# Designing a nanobody against a Sphingomonas DUF5615 protein

The target is a DUF5615 domain-containing protein from Sphingomonas, possibly a single domain of it.

Target sequence: MKLLADQNVHRRVVLRLRDAGYDVEFILETMPGRLDEQILARPDIGELVFITGDKGFGRWIFDLGLPRPLSILYSRLPQPDWADTADRLLRILEEGVAPGQMITITKDGERTKPFPLGASNG

Starting nanobody, numbered sequentially like the target: QVQLQESGGGLVQAGGSLRLSCAASGNIFSFAGVGWYRQAPGKERELVASILLSGKTYYADSVKGRFTISRDNAKNTVYLQMNSLKPEDTAVYYCAAASEVWRRGGRLYFSDYTYWGQGTQVTVSS

Structure prediction before any mutation:
């Protein structure tokens, strides 16, 4: 399982995930300044679990049916709470992430919602 | 548009076993979680067991170690294996499927947008 961390993810979160043994690509290192459309246009996007602090990707998947990652982990925690974000992500990843889901992390808990059915690339 | 149909209930002696089935008319992968609730006479409906799309399972303390939830994705069916049954397990058992689930304070909650089966009676005699 390969993870793709959006540039708005705190660097220390990425480092904690790597220290736990996860294969994490960090957009700030490999695709700096890329637009959201360029990230979604990656030929390998469907094989990646996408980690982001930006709600815009959720809207694209649920409203517009655009190309989608394998699953999305969306953190709504503030940037100063990077340690809590990392802890929550590690627990979610250890439990397993099914294909086709958006998991939203909030201060109160976690919400899981499947991607819409019937959306096709054709 | 999903319909859920429970089967496998009935009368069983204490210490016995039953296997409940929940067949879905629609794609079970369209739900974040599927599970079993029960309601005994005079009591509130309680979540007994659930299985998330990830395969993660959750159990009420009262059934842990005795009940096992599983699913067969090819048959679009969720099962509840109930072993070592006790008279206090007597209830109507409902299959439920939720498009959205929450985990808060270590507990799992199905959203208000949950589909329900009709229920199947389980009676455990001493």
């Amino acid at each position: 399982m390969k993870l793709l961390a959006d540039q708005n993810v705190h660097r220390r979160v990425v480092l904690r995930l790597r220290d736990a043994g996860y294969d994490v690509e960090f957009i700030l290192e490999t695709m700096p300044g890329r637009l959201d459309e360029q990230i979604l246009a990656r030929p390998d996007i469907g094989e990646l679990v996408f980690i982001t602090g930006d709600k815009g990707f959720g809207r694209w998947i649920f409203d517009l049916g655009l190309p989608r990652p394998l699953s999305i982990l969306y953190s709504r925690l503030p940037q100063p709470d990077w340690a809590d974000t990392a802890d929550r992500l590690l627990r979610i990843l250890e439990e397993g992430v099914a294909p086709g889901q958006m998991i939203t992390i909030t201060k109160d808990g976690e919400r899981t919602k499947p991607f819409p059915l019937g959306a096709s690339n054709g | 548009q999903v319909q859920l149909q429970e089967s496998g209930g009935g009368l069983v002696q204490a210490g016995g076993s039953l296997r409940l089935s929940c067949a879905a008319s629609g794609n079970i992968f369209s739900f974040a979680g599927v599970g079993w609730y029960r309601q005994a006479p005079g009591k509130e409906r309680e979540l007994v067991a659930s299985i998330l799309l990830s395969g993660k399972t959750y159990y009420a303390d009262s059934v842990k170690g005795r009940f096992t939830i599983s699913r067969d994705n090819a048959k679009n069916t969720v099962y509840l294996q109930m072993n070592s049954l006790k008279p206090e397990d007597t209830a109507v058992y409902y299959c439920a499927a939720a498009s959205e689930v929450w985990r808060r304070g270590g507990r799992l909650y199905f959203s208000d947008y949950t589909y329900w089966g009709q229920g199947t009676q389980v009676t455990v005699s001493s």

All structures and binding effects here come from computation rather than measurement.

## Leu53Val + Ser99Thr

The starting design is the first reference. Its Leu53, in CDR2, rests against target Ala98 and Gln101, while Ser99, in CDR3, grazes target Thr112, Lys113 and Pro114.

Together, the changes reduce predicted binding. The mutant has no reliable pose, so there are no new contacts to read. Both new side chains branch near the backbone and may fit awkwardly, but either could be responsible.

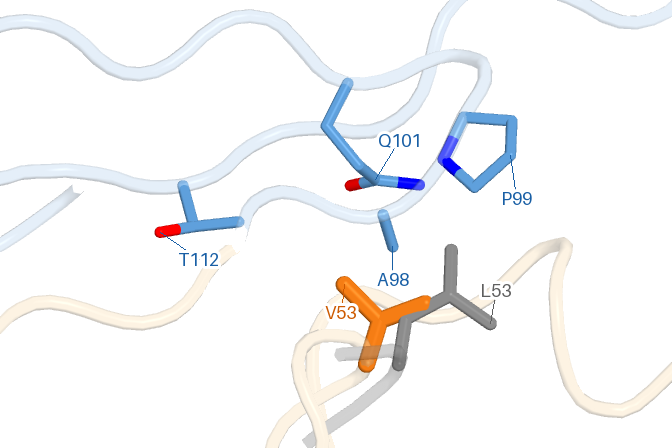
Leu53Val near target Ala98, Pro99, Gln101 and Thr112, with the old side chain gray, the new one orange and target residues blue. In every panel, a dashed line is a polar contact in that particular model; the text counts only contacts that most of the models share.

## Phe29Asp + Val101Ile

Binder Phe29, in CDR1, has no lasting contact with the target. Binder Val101, in CDR3, forms a backbone-to-backbone hydrogen bond with target Thr112.

The computed result is weaker binding. Again the binder cannot be placed with confidence, and the effects of the two changes cannot be separated.

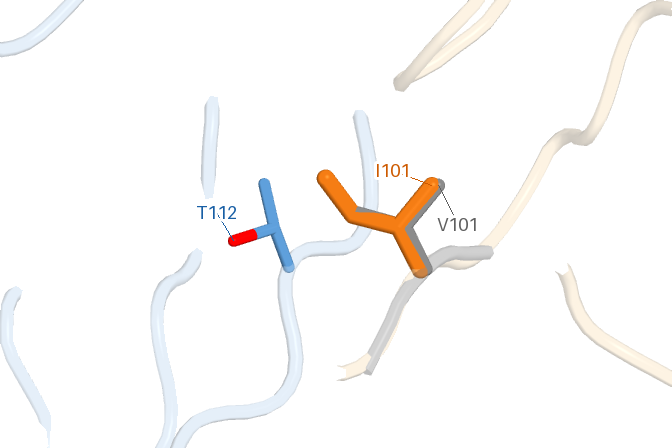
Val101Ile beside target Thr112.

## Lys56Tyr + Val101Ile

Binder Lys56, in CDR2, only brushes Glu95 on a target helix. Val101 has its backbone bond to Thr112 on a target strand.

Predicted binding surpasses that of the reference. Tyr56 lies against Glu95, and Ile101 keeps the backbone bond while also packing on Thr112. Binder Ser54 now meets target Gly96 and binder Glu100 meets target Lys113, though binder Trp102 leaves target Gly109. A broad ring and an extra methyl group plausibly fill the interface better, but this mutant cannot divide the credit. It becomes the reference.

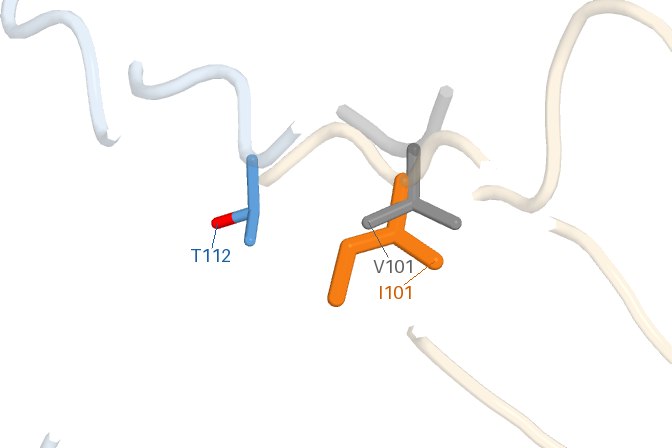
Val101Ile with target Thr112.

## Arg104Asn

Binder Arg104, in CDR3, lightly touches target Asp108 and Gly109.

Predicted binding moves sharply downward. Asn104 makes a hydrogen bond to the backbone of Asp108, and binder Trp102 regains Gly109, so the contacts alone would suggest a gain. One likely explanation is the loss of positive charge near acidic Asp108, since charges can attract without close packing.

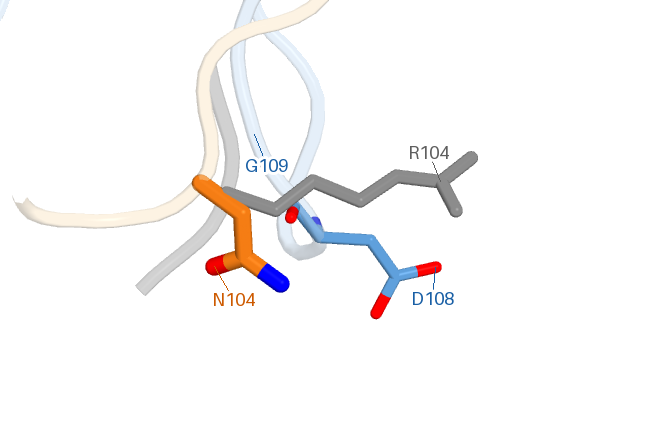
Arg104Asn next to target Asp108 and Gly109.

## Phe29Asp + Arg104Asn

Binder Phe29 makes no steady contact, and Arg104 skims target Asp108 and Gly109.

This pair lowers predicted binding. Asp29 stays off the target, and Asn104 again bonds to the Asp108 backbone. The drop is smaller than with Arg104Asn alone, for reasons the contacts do not show.

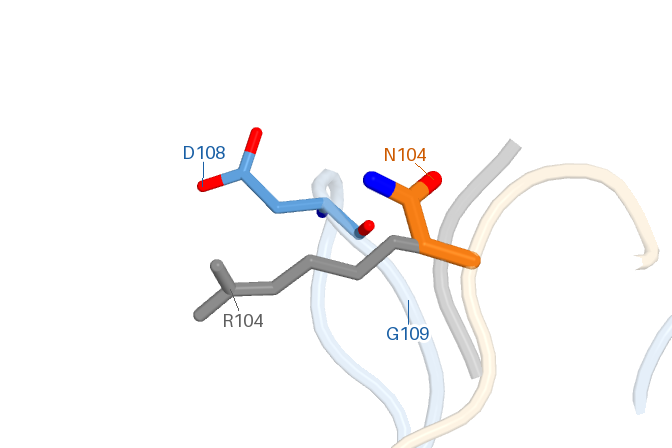
Arg104Asn with target Asp108 and Gly109.

## Ala32Ser

Binder Ala32, in CDR1, is in marginal contact with target Gln101 and Thr112.

The calculation gives tighter binding. Ser32 touches the same residues lightly and also reaches target Lys113 and Pro114, while binder Ser54 settles against target Val97. A small hydroxyl may suit this fairly polar patch and help seat the neighbouring loops, although no specific hydrogen bond appears. This mutant becomes the reference, carrying Ser32, Tyr56 and Ile101.

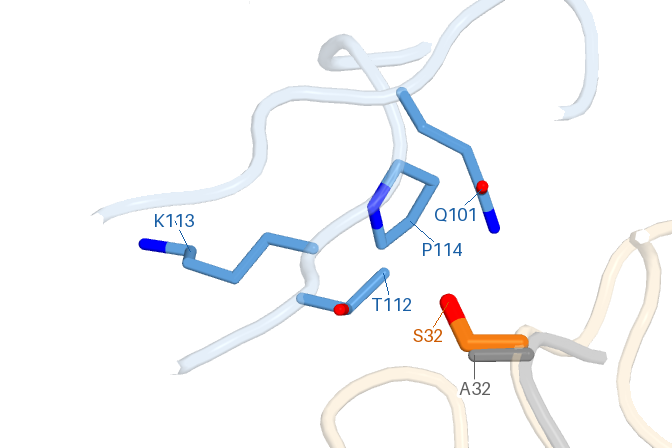
Ala32Ser among target Gln101, Thr112, Lys113 and Pro114.

## Arg104Lys

In this reference, binder Arg104 just reaches target Asp108.

Predicted binding resembles that of the reference. Lys104 makes the same faint contact. Set beside the asparagine result, this suggests that a long, positive side chain matters more than arginine's particular shape. The reference keeps Arg104.

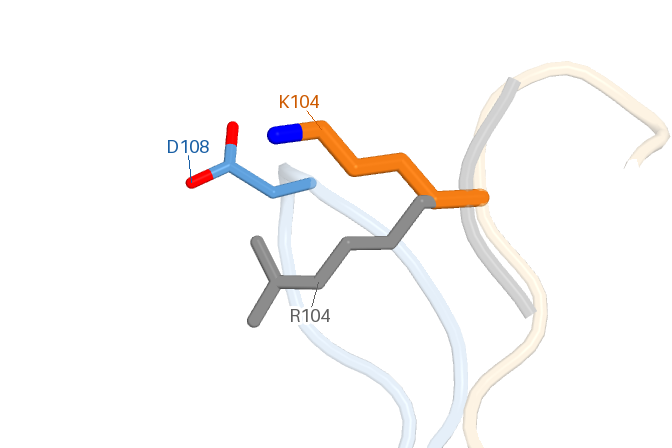
Arg104Lys near target Asp108.

## Arg104Asn + Phe110Glu

Binder Arg104 grazes target Asp108, while binder Phe110, further along CDR3, has no consistent target contact.

In the model, binding falls steeply, and no dependable pose emerges. Both changes make CDR3 more negative, which may be unwelcome near the target's Asp108 and Glu110. Removing the aromatic ring could also disturb the loop's shape.

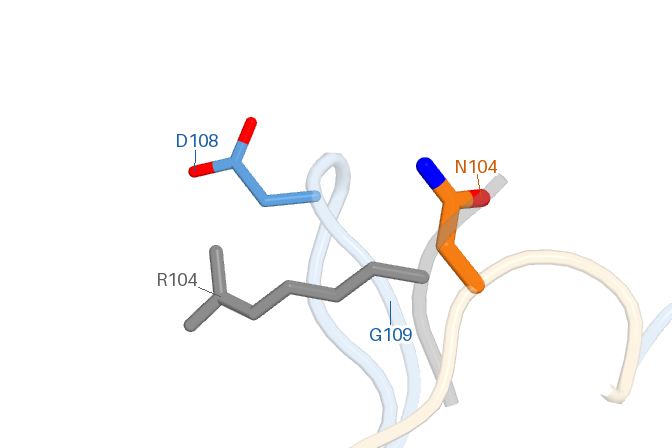
Arg104Asn shown with target Asp108 and Gly109.

## Ser99Arg + Arg104Asn

Binder Ser99 now sits against target Pro114, and Arg104 lightly touches Asp108.

The two changes weaken predicted binding. Arg99 still packs on Pro114, Asn104 bonds to the Asp108 backbone, and binder Trp102 picks up target Gly109. The loop's net charge is preserved, so the position of the charge may matter too. The effect of Arg99 alone remains unknown.

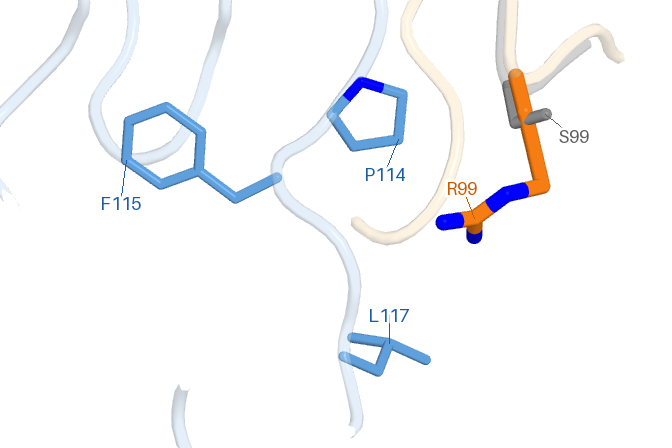
Ser99Arg near target Pro114, Phe115 and Leu117.

## Ile101Val

Binder Ile101 both packs on target Thr112 and hydrogen-bonds to its backbone. This change restores the starting residue.

Computed binding is weaker. Val101 retains the backbone bond but loses the packing, and a salt bridge gained between binder Glu100 and target Arg111 does not compensate. This isolates a benefit of isoleucine, probably because its extra methyl group reaches the threonine.

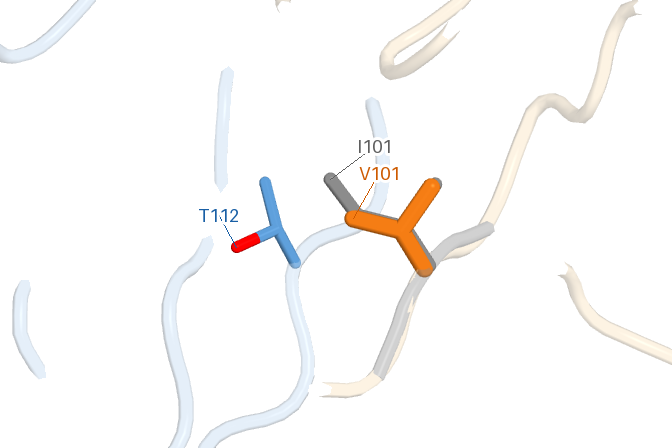
Ile101Val beside target Thr112.

## Phe29Asp + Phe110Glu

Neither of these binder phenylalanines is in steady contact with the target.

Predicted binding trails far behind that of the reference. The new acidic residues also stay off the target, yet packing is lost elsewhere: binder Ser54 leaves Val97, Ser99 leaves Pro114, and Ile101 stops packing on Thr112. Binder Arg103 gains a salt bridge to target Glu110. One or both rings may support the binding loops from within the nanobody, or the added negative charge may be unfavourable.

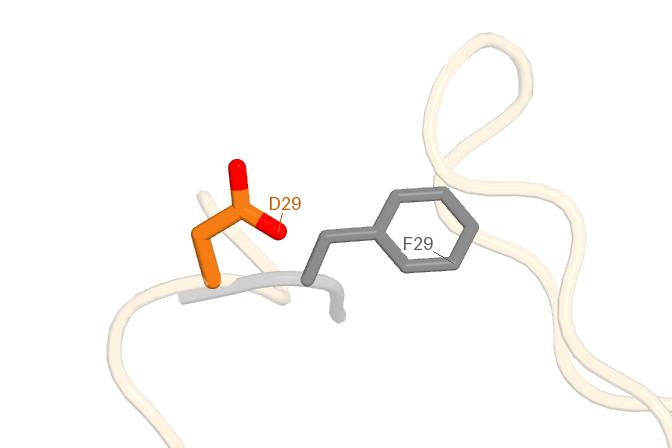
Phe29Asp, with no target residue close enough to be drawn.

## Phe29Asp + Arg104Asn, with Ser32 present

This pair now goes into the reference containing Ser32, where binder Phe29 has no regular contact and Arg104 brushes target Asp108.

Modelled binding moves downward. Asp29 remains off the target, and Asn104 merely skims Asp108 and Gly109, without its backbone bond. Binder Trp102 gains Gly109, but binder Leu53 loses its packing on target Gln101. The missing charge at 104 is again a plausible cause.

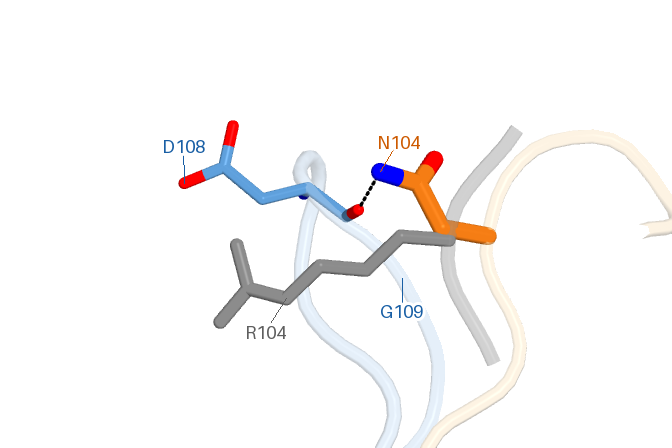
Arg104Asn alongside target Asp108 and Gly109.

## Arg104Asn + Leu108Val

Binder Arg104 lies at the edge of target Asp108. Binder Leu108, in CDR3, has no lasting target contact.

The changes greatly reduce predicted binding. Asn104 bonds to the Asp108 backbone, Val108 stays off the target, and binder Leu53 slips from target Gln101. Arg104Asn alone caused a large predicted loss earlier, so this says little about the valine.

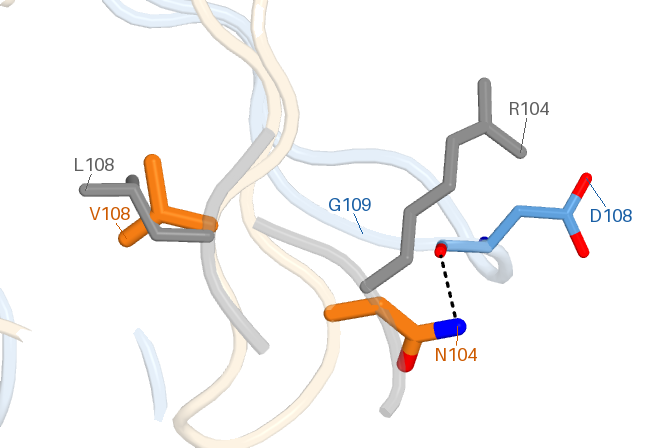
Arg104Asn + Leu108Val, with target Asp108 and Gly109.

## Leu53Gly

Binder Leu53 packs against target Ala98 and Gln101. Glycine removes the side chain entirely.

Computed binding is essentially unaltered. Gly53 has only faint contact with those residues, so the leucine's packing seems to contribute little, or is offset by the freer backbone of glycine. A visible contact need not be an important one. The reference keeps Leu53.

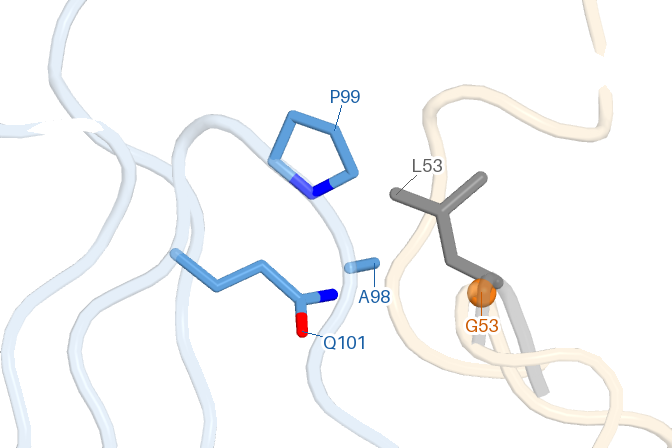
Leu53Gly near target Ala98, Pro99 and Gln101.

## Tyr56Leu

Binder Tyr56 lies against target Glu95.

Predicted binding falls short of the reference. Leu56 still packs on Glu95, and binder Glu100 gains a salt bridge to target Arg111, but binder Ser54 loses both Gly96 and Val97. Tyrosine may hold CDR2 against this target loop in a way the smaller leucine cannot.

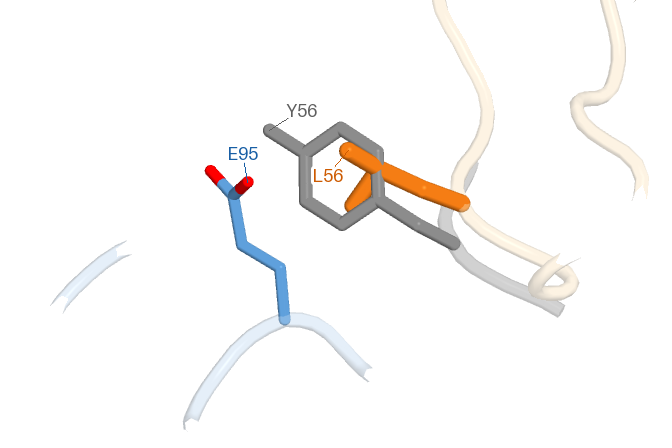
Tyr56Leu beside target Glu95.

## Ser54Glu + Tyr56Phe

Binder Ser54 nestles against target Gly96 and Val97, with Tyr56 on Glu95.

The model puts binding far lower. Phe56 keeps the Glu95 contact, while Glu54 touches Gly96 and Ala98 but no longer Val97. A larger, negative side chain may fit poorly on this nonpolar loop, close to acidic Glu95. The lost tyrosine hydroxyl could also matter, and the two effects cannot be separated.

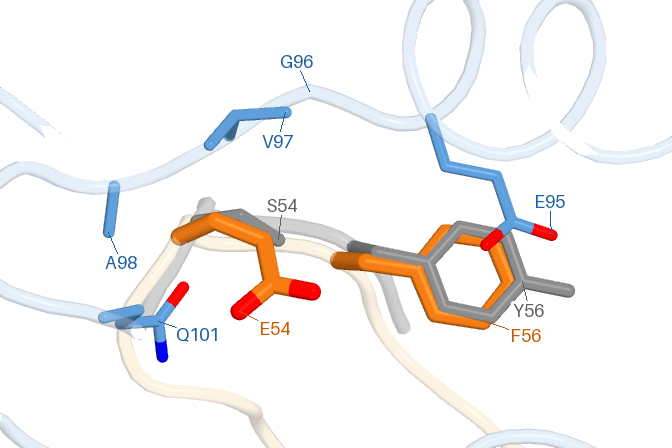
Ser54Glu + Tyr56Phe along target Glu95, Gly96, Val97, Ala98 and Gln101.

## Ser32Ala + Tyr56Arg

Binder Ser32 lightly touches target Gln101, Thr112, Lys113 and Pro114, and Tyr56 packs on Glu95.

These changes cut predicted binding sharply. Arg56 packs on Glu95 and forms a salt bridge with it, and further bridges join binder Glu100 to target Arg111 and binder Arg103 to target Glu110. However, Ala32 loses Lys113, binder Ser54 leaves Val97, and binder Ser99 leaves Pro114. The charge pairs apparently cannot replace that close fit. Undoing the earlier gain from Ser32 probably contributes, so arginine's own share is uncertain.

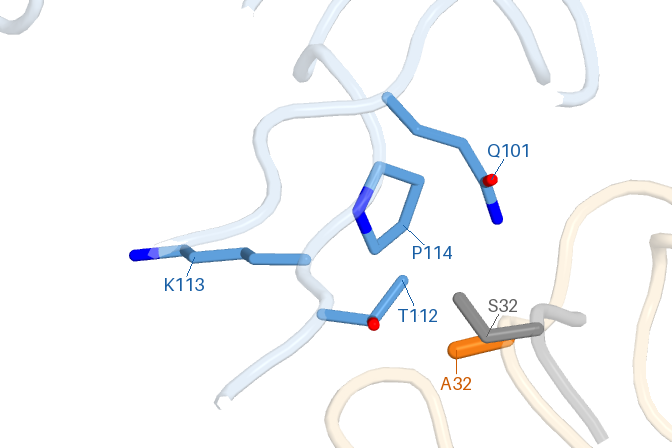
Ser32Ala among target Gln101, Thr112, Lys113 and Pro114.

## What this target wants from a binder

The best design carries Ala32Ser + Lys56Tyr + Val101Ile. It is predicted to bind far better than the start, with a confidently modelled interface.

Final sequence: QVQLQESGGGLVQAGGSLRLSCAASGNIFSFSGVGWYRQAPGKERELVASILLSGYTYYADSVKGRFTISRDNAKNTVYLQMNSLKPEDTAVYYCAAASEIWRRGGRLYFSDYTYWGQGTQVTVSS

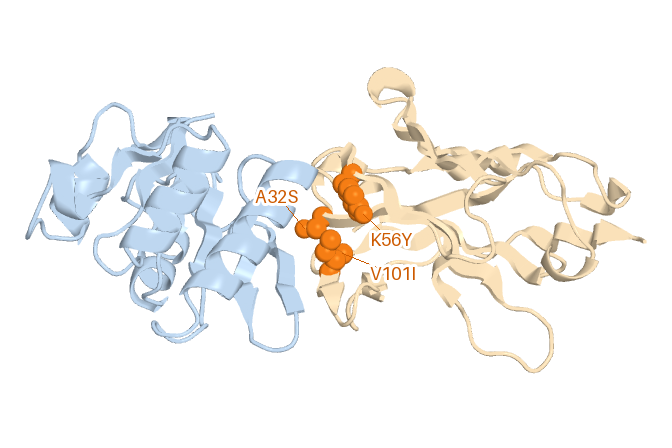
The final complex, with the target pale blue, the binder pale orange and the side chains that differ from the start as orange spheres.

The predictions favor a CDR3 that pairs its backbone with the target strand running from Glu110 to Pro114. Binder Ile101 bonds to the backbone of Thr112, where it outperforms valine, and Arg103 bonds to that of Glu110. Around them, binder Ser99 packs on Pro114, Glu100 on Arg111 and Lys113, and Trp102 on Glu110 and Arg111. Arg103 also forms a salt bridge with target Glu95, despite the like charge of target Arg91 nearby. Binder positions 100, 102 and 103 were never varied, so their roles rest on the modelled structure alone.

In CDR2, the predictions favor tyrosine at 56 against target Glu95, with the small Ser54 on Gly96 and Val97. Position 53 tolerates leucine or glycine. In CDR1 they prefer serine to alanine at 32, and at CDR3 position 104 they favor a long, positive side chain, arginine or lysine, near target Asp108.

They argue against asparagine at 104, leucine at 56, and replacing both of the binder's Phe29 and Phe110 with acidic residues. Glutamate at 54 and arginine at 56 are also suspect, though tested only in pairs. Above all, the predictions discourage giving up close packing or a well-placed charge for an extra hydrogen bond or salt bridge.